# Fitting a nanobody to a cellulose-binding protein

A phenylalanine on a helix marked this site on a cellulose-binding protein from Actinomycetes. Around it lay more helical side chains, a proline-rich loop and a loop carrying serines.

Target sequence: MHTAAPPARRRTALHLALLLSLVASALAFQPTRASAHGTVVDPPTRNYGCATRWNGPDAPGMQEQDFMCYLAWHQSADAMWNWNALYANNLGEDIESAVPDGQICSAGRAEGGRYAPMDNPGPWQTTRVGSSFPVTVQDVARHGADYLKVYITKQGFDPTSSLIGWGDLDFVKQTGRYGSQFEYKTDVSTSGYSGRHVLVTIWKASHMDQKYFLCSDIDFG

Starting nanobody: QVQLVETGGGLVQAGGSLRLSCVASGGTSRKLILGWFRQAPGKERDFVAGIIVRSGFEYYQDSVKGRFTISRDNAKNTVYLQMNSLKPEDTAVYYCKAHPLSDNLRSVIDSVWGRGTLVTVSS

Modelled complex:
């Protein structure tokens, strides 16, 4: 008849079981990194475009080929690493009062100013568009959209030299609600626009008061 | 074609100051970003500071914020870089660059570089 395990083996097994429980508890309480939220992927936003075209602040050729992305990567790489999180929470519906002029493309300097470079005027790379074109929001988290609200810079405003204020924008449309989907797409139809503009898409997610401020540089060519 | 001439480089002790000038001539477009870049030996050219000529909007590399100031005199088509609290790591050839405010990366008007001016900061 074998005696019980030596005290040292029992203490080792107890310490191992406690360690495994602590590890399991730590894993269970790790904050879920929010799955990628979303952005306008077409026409690409300033930071999404910078993140997809370039792989970091030291990407070869960026300084010469894409000067505004070069500046943005050096000023706040986290704006590109977090391209899918350009939102502000709890603004309410009077967004023009809540988001100052000159801070629209950074969601009012959300996340401690992480996205501030998105407000910079300059020669951002453009997407060529016709007078009618789709705007596509991709939402990996599928939080729904209460609406997309679309604005465009007024004809005669120069987004390469001036900060964008609310008074510089024309309202284009507001959509109805989308369900929990991967994509929220709307066709934008315009008339009387030529040359370079900034399209501002505001996506209101359905799960909370969370509004994305999504600026795409376009050229009506 | 815009032509750029830099002046004001020289030798200065650490903690000292210099003012660089960049005179733009030969072009007809006033839709420009004028910027300063620098190149230390064995390194690529790095952005330092820039200004949108028409609006006066200023850009700075983080390492020079608070020490360097870019400014313009549109009547003279000149951009200045005031460099204060200079450090040995600021030693480089400083280049002026004209960036067109084209909305096309392959713009009809290519960006233009000056010939450079040497800044040496001794310890």
């Amino acid at each position: 008849m074998h005696t019980a395990a030596p005290p040292a083996r029992r203490r080792t097994a107890l310490h191992l079981a406690l360690l495994l429980s602590l590890v399991a508890s730590a894993l269970a309480f790790q904050p879920t990194r929010a799955s990628a939220h979303g952005t306008v992927v077409d026409p690409p936003t300033r930071n999404y475009g910078c993140a997809t075209r370039w792989n970091g602040p030291d990407a070869p050729g960026m300084q010469e080929q894409d000067f505004m992305c070069y500046l943005a990567w050096h000023q706040s790489a986290d704006a590109m690493w977090n391209w899918n999180a350009l939102y502000a929470n709890n603004l309410g519906e009077d967004i023009e009062s809540a988001v100052p002029d000159g801070q629209i493309c950074s969601a009012g300097r959300a996340e401690g100013g992480r996205y501030a470079p998105m407000d910079n005027p300059g020669p951002w790379q453009t997407t060529r568009v016709g007078s009618s074109f789709p705007v596509t929001v991709q939402d990996v988290a599928r939080h729904g959209a209460d609406y997309l609200k679309v604005y465009i810079t007024k004809q005669g405003f120069d987004p390469t030299s001036s900060l964008i204020g609310w008074g510089d924008l024309d309202f284009v449309k507001q959509t109805g609600r989308y369900g929990s989907q991967f994509e929220y797409k709307t066709d934008v139809s315009t008339s009387g626009y030529s040359g370079r503009h900034v399209l501002v898409t505001i996506w209101k997610a359905s799960h909370m008061d969370q509004k994305y401020f999504l600026c795409s540089d376009i050229d009506f060519g | 074609q815009v032509q750029l001439v830099e002046t004001g480089g020289g030798l200065v002790q650490a903690g000292g100051s210099l003012r660089l000038s960049c005179v733009a001539s030969g072009g007809t477009s006033r839709k420009l970003i004028l910027g300063w870049f620098r190149q230390a030996p064995g390194k690529e050219r790095d952005f330092v500071a820039g200004i949108i000529v028409r609006s006066g909007f200023e850009y700075y590399q983080d390492s020079v914020k608070g020490r360097f100031t870019i400014s313009r005199d549109n009547a003279k088509n000149t951009v200045y870089l005031q460099m204060n609290s200079l450090k040995p790591e600021d030693t480089a050839v400083y280049y002026c660059k004209a960036h067109p405010l084209s909305d096309n990366l392959r713009s009809v008007i290519d960006s233009v570089w000056g010939r450079g001016t040497l800044v040496t900061v001794s310890s």

Both chains are numbered sequentially, not by an antibody scheme. Every structure and outcome here was computed rather than measured. Each step mutated the working design, the best nanobody up to that point, and was compared with it.

## Step 1: S55T/H99F

In the nanobody's CDR2, S55 lay against target S161 and hydrogen-bonded to its backbone, while H99 in CDR3 rested on target F67. With both mutations applied, predicted binding strengthened greatly, and this became the working design.

T55 and F99 kept the same partners. The pose shifted, bringing nanobody L105 onto F67 and breaking the salt bridge from nanobody K97 to target E64. Phenylalanine may suit the nonpolar F67 ring better than histidine, but neither mutation was tested alone.

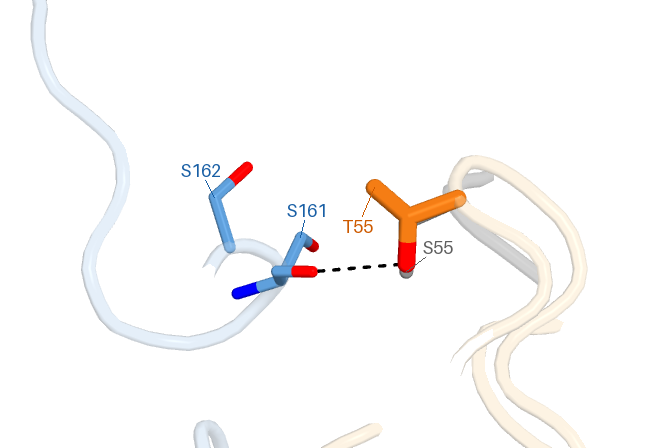
S55T beside target S161 and S162, with the old side chain gray, the new one orange and target residues blue. In every panel, a dashed line is a polar contact in that particular model; the description keeps to bonds found in a majority of the models.

## Step 2: Y59M

Y59 in CDR2 leaned on target M68 and L71 and hydrogen-bonded to the backbone of target P121. Swapping in methionine gave a far weaker predicted binder, which was set aside.

M59 touched only target N120, and the pose moved, breaking the framework's hydrogen bonds to target Q63. Lacking both ring and hydroxyl, methionine probably could not bridge helix and loop as tyrosine had.

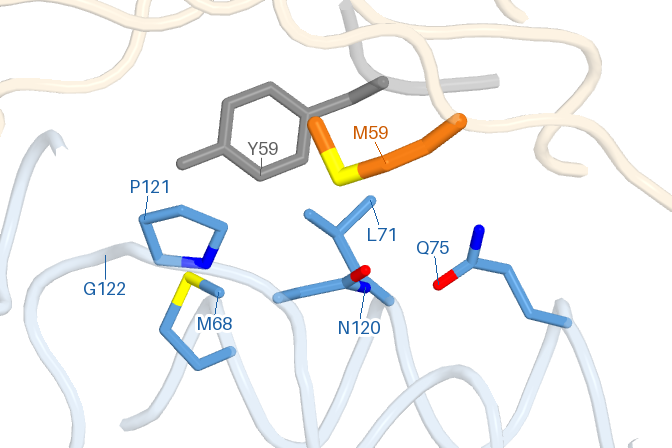
Y59M near target M68, L71, N120 and P121.

## Step 3: L32V

L32 in CDR1 had no lasting contact with the target. Modelled binding improved after L32V, and the mutation was carried forward.

V32 stayed clear of the target too, so the contacts did not explain the gain. The smaller, branched side chain may have helped settle the nanobody's own loops.

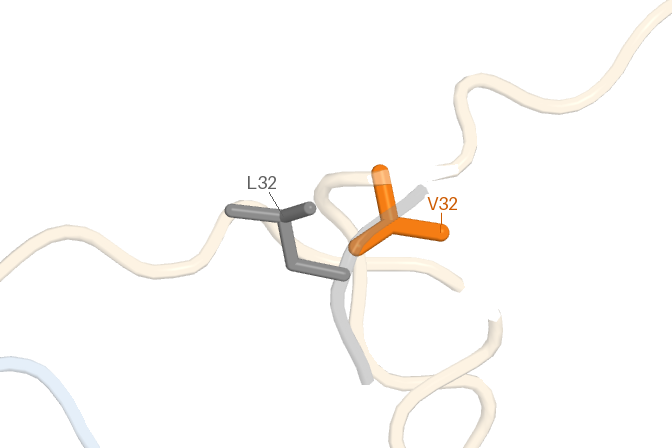
L32V, with no target residue close enough to draw.

## Step 4: I52F/R54L/S102R

In CDR2, I52 sat against target S161, and R54 hydrogen-bonded to target S161 and S162. S102 in CDR3 grazed target P123. These mutations were predicted to compromise binding severely and were dropped.

In a shifted pose, F52 met P123, while L54 and R102 found no stable partner. Nanobody T55 also lost its hydrogen bond to S161. Loosening CDR2 from the serine loop was a plausible cause, though the blame could not be divided.

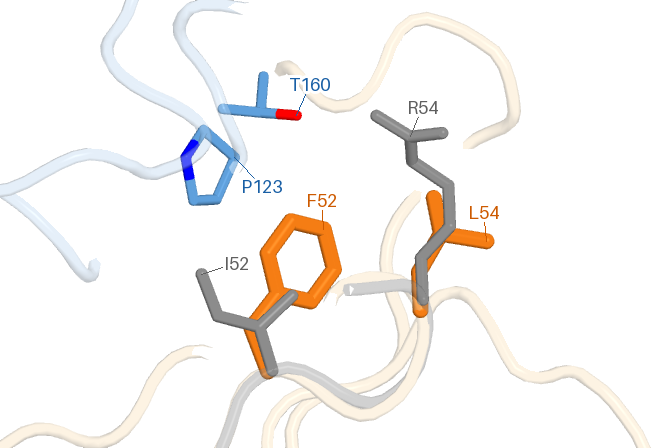
I52F and R54L with target P123 and T160, the old nanobody overlaid on the new pose.

## Step 5: R54T/T55S/F57L

Nanobody R54 and T55 both hydrogen-bonded to the serine loop, and neighboring F57 covered target N120, P121 and L163. Predicted affinity declined steeply, so the working design stayed.

No reliable pose emerged from which to read new contacts. Serine had already served at position 55 in the starting design, making the shorter side chains at 54 and 57 the likelier culprits.

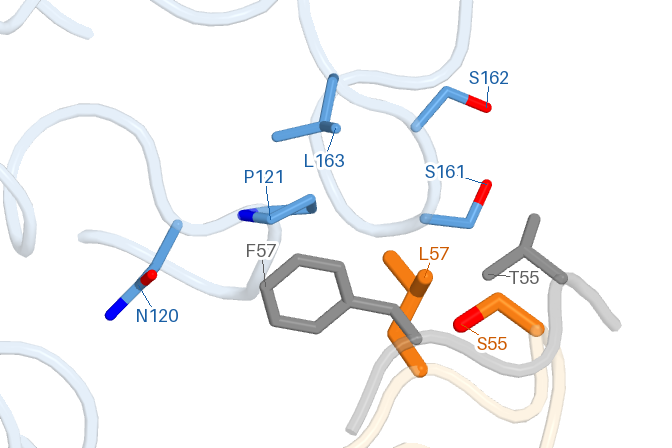
F57L and T55S near target N120, P121, S161, S162 and L163.

## Step 6: N104Y

N104 in CDR3 only brushed target E64. Tyrosine rendered the nanobody less potent at binding in the model and was not kept.

Y104 made no consistent contact, and adjacent L105 lost both its backbone hydrogen bond with E64 and its contact with target F67. The bulky ring may have disturbed the loop's shape.

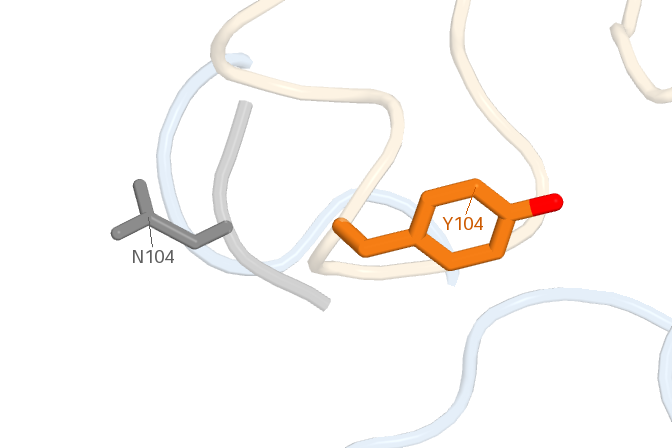
N104Y, with the old nanobody overlaid on the new pose and no target residue close enough to draw.

## Step 7: N104G/R106T/S111T

In CDR3, N104 and R106 skimmed target E64, while S111 had no regular partner. With these mutations applied, computed binding strengthened, and the variant became the working design.

T106 hydrogen-bonded to the E64 backbone through both its side chain and its own backbone, replacing the bond from nanobody L105. G104 grazed target P123, and T111 remained out of contact. Nanobody L101, S102 and L105 gained contacts with target S161, R196 and Q63, respectively. Glycine's flexibility and threonine's hydroxyl may together have reseated the loop, though no mutation was isolated.

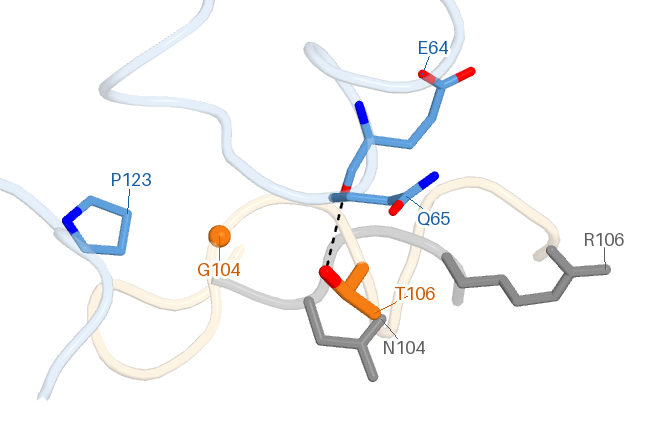
R106T and N104G near target E64, Q65 and P123.

## Step 8: I33L

I33 in CDR1 lightly touched target F67 and P123. Swapping in leucine left a much weaker predicted binder, and isoleucine was retained.

L33 pressed more firmly on F67, but nanobody F47, Y59 and Q61 lost contacts with target Q63, M68 and H74, respectively. The different branching may have nudged the helical region out of register, a cost that new contacts from the framework did not offset.

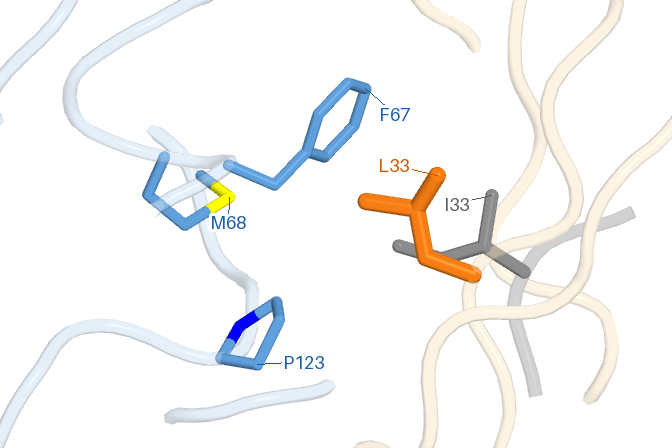
I33L beside target F67, M68 and P123.

## Step 9: F99L/L101R/I109H

In CDR3, F99 rested on target F67, L101 on target T160 and S161, and I109 on target E64. Modelled binding deteriorated sharply, and the mutations were discarded.

L99 still met F67, but R101 only skimmed target P123 and H109 lost touch. Nanobody T106 also lost its hydrogen bonds to E64. These hydrophobic side chains had probably helped seat CDR3, though their separate roles were unresolved.

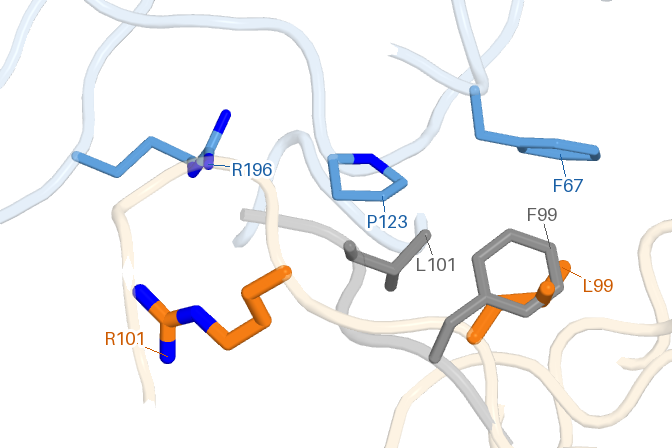
L101R and F99L with target F67, P123 and R196, the old nanobody overlaid on the new pose.

## Step 10: T55L/Y59W/G104F

Nanobody T55 hydrogen-bonded to target S161, Y59 linked target M68 and L71 to P121, and G104 grazed target P123. Binding was predicted to be badly compromised, and the working design stood.

The variant could not be placed with confidence. Every replacement added bulk, and those at 55 and 59 removed hydroxyls, so crowding and lost hydrogen bonds were both possible causes.

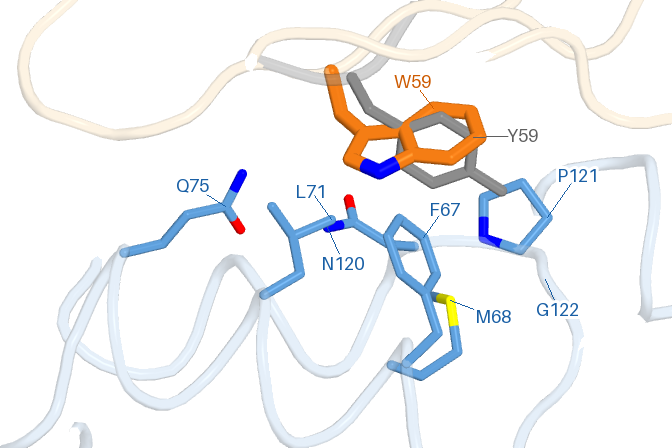
Y59W overlaid on the earlier pose, near target M68, L71, N120 and P121.

## Step 11: F57I

F57 in CDR2 lay across target N120, P121 and L163. Expected affinity fell far below that of the working design, so phenylalanine stayed.

This mutation alone left no dependable pose. Hydrophobicity was apparently not enough: a flat aromatic ring can stack against proline and span a patch that isoleucine covers poorly.

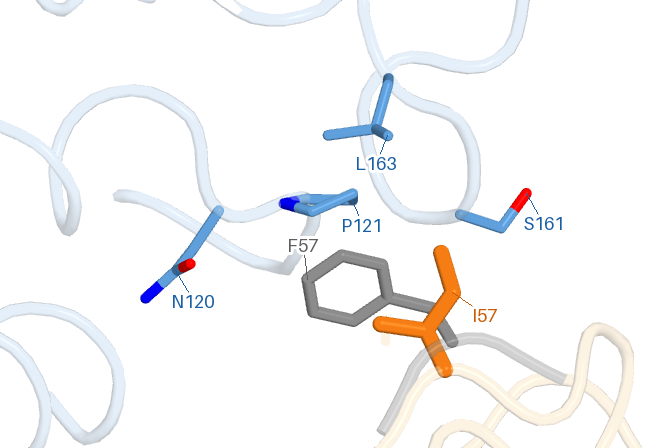
F57I near target N120, P121, S161 and L163.

## Step 12: D110K

D110 in CDR3 had no persistent target contact. Lysine made the nanobody far less potent at binding in the prediction and was rejected.

K110 also stayed off the target, yet nanobody Y59, S102 and L105 lost their contacts with target M68, R196 and Q63, respectively. The effect seemed indirect, perhaps because reversing the charge unsettled CDR3.

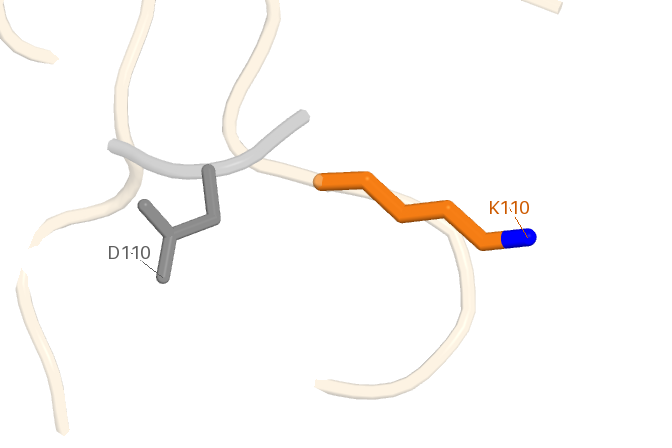
D110K, with the old nanobody overlaid on the new pose and no target residue close enough to draw.

## Step 13: I52H/F57M/S102E

Nanobody I52 touched target P121 and S161, F57 covered target N120, P121 and L163, and S102 made a backbone hydrogen bond to target R196. Computed binding weakened greatly, and nothing was carried forward.

With no trustworthy pose, any pairing of the new glutamate with R196 could not be judged. Losing the ring at 57 may have been enough, as in step 11.

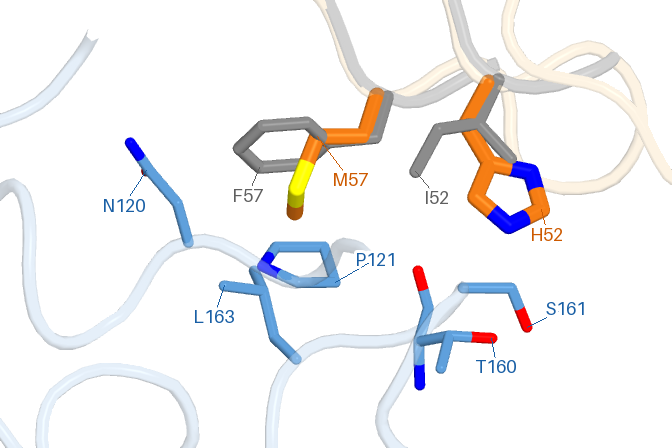
F57M and I52H overlaid on the earlier pose, near target N120, P121, S161 and L163.

## Step 14: F57I/L101F

Nanobody F57 sat on target N120, P121 and L163, and L101 on target T160 and S161. Swapping in this pair produced a far weaker predicted binder, which was set aside.

The pose was again uncertain. F57I had done the same alone, so the result showed only that L101F did not rescue it.

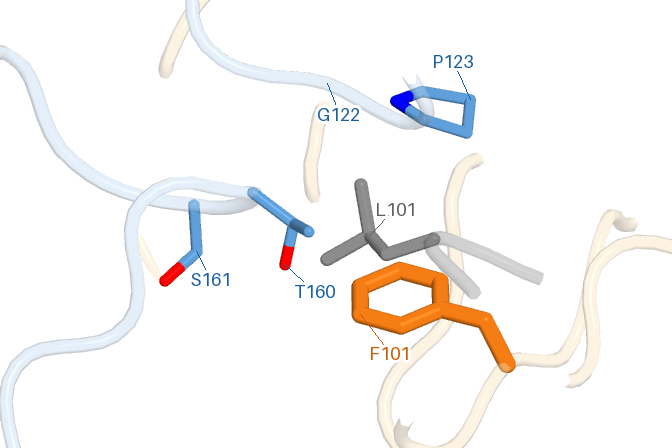
L101F overlaid on the earlier pose, near target P123, T160 and S161.

## Step 15: R54G/F57V/S102V

Nanobody R54 hydrogen-bonded to target S161, F57 lay over target N120, P121 and L163, and S102 bonded through its backbone to target R196. Modelled binding deteriorated heavily, leaving the working design unchanged.

No convincing pose was found. Stripping CDR2 of both its arginine and the ring at 57 probably weakened its hold on the target's loops, although S102V may have contributed.

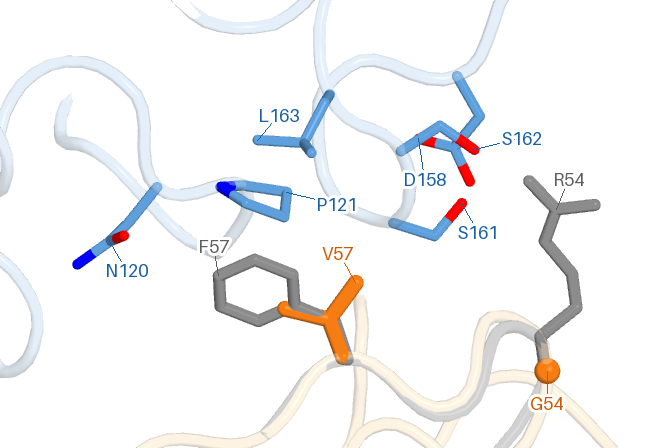
F57V and R54G overlaid on the earlier pose, near target P121, S161, S162 and L163.

## What this target wants from a binder

The best design came from step 7 and carried L32V/S55T/H99F/N104G/R106T/S111T. Its interface was modelled confidently, and its predicted binding far exceeded that of the starting nanobody.

Final nanobody: QVQLVETGGGLVQAGGSLRLSCVASGGTSRKVILGWFRQAPGKERDFVAGIIVRTGFEYYQDSVKGRFTISRDNAKNTVYLQMNSLKPEDTAVYYCKAFPLSDGLTSVIDTVWGRGTLVTVSS

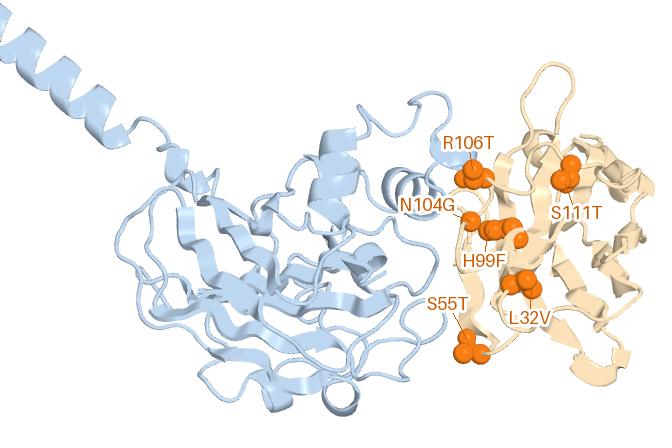
The whole final complex, with the target pale blue, the nanobody pale orange and side chains that differ from the start as orange spheres.

The predictions favored aromatic side chains over the target's nonpolar patches: nanobody F47 and F99 on F67, F57 across P121 and L163, and Y59 on M68 and L71 with a hydrogen bond to P121. The support was clearest at 57 and 59, where single aliphatic replacements were very costly.

Around that core, they favored hydrogen-bonding side chains, with nanobody R54 and T55 at target S161 and T106 at the target E64 backbone. Hydrophobic I52, L101, L105 and I109 on the nanobody filled in beside them, although most of these preferences rested on combined mutations or on the modelled contacts alone.

Positions with little or no contact mattered too. The predictions favored valine at nanobody position 32, isoleucine at 33 and aspartate at 110. They argued against bulk at 104, lysine at 110 and, most consistently, giving up the ring at 57.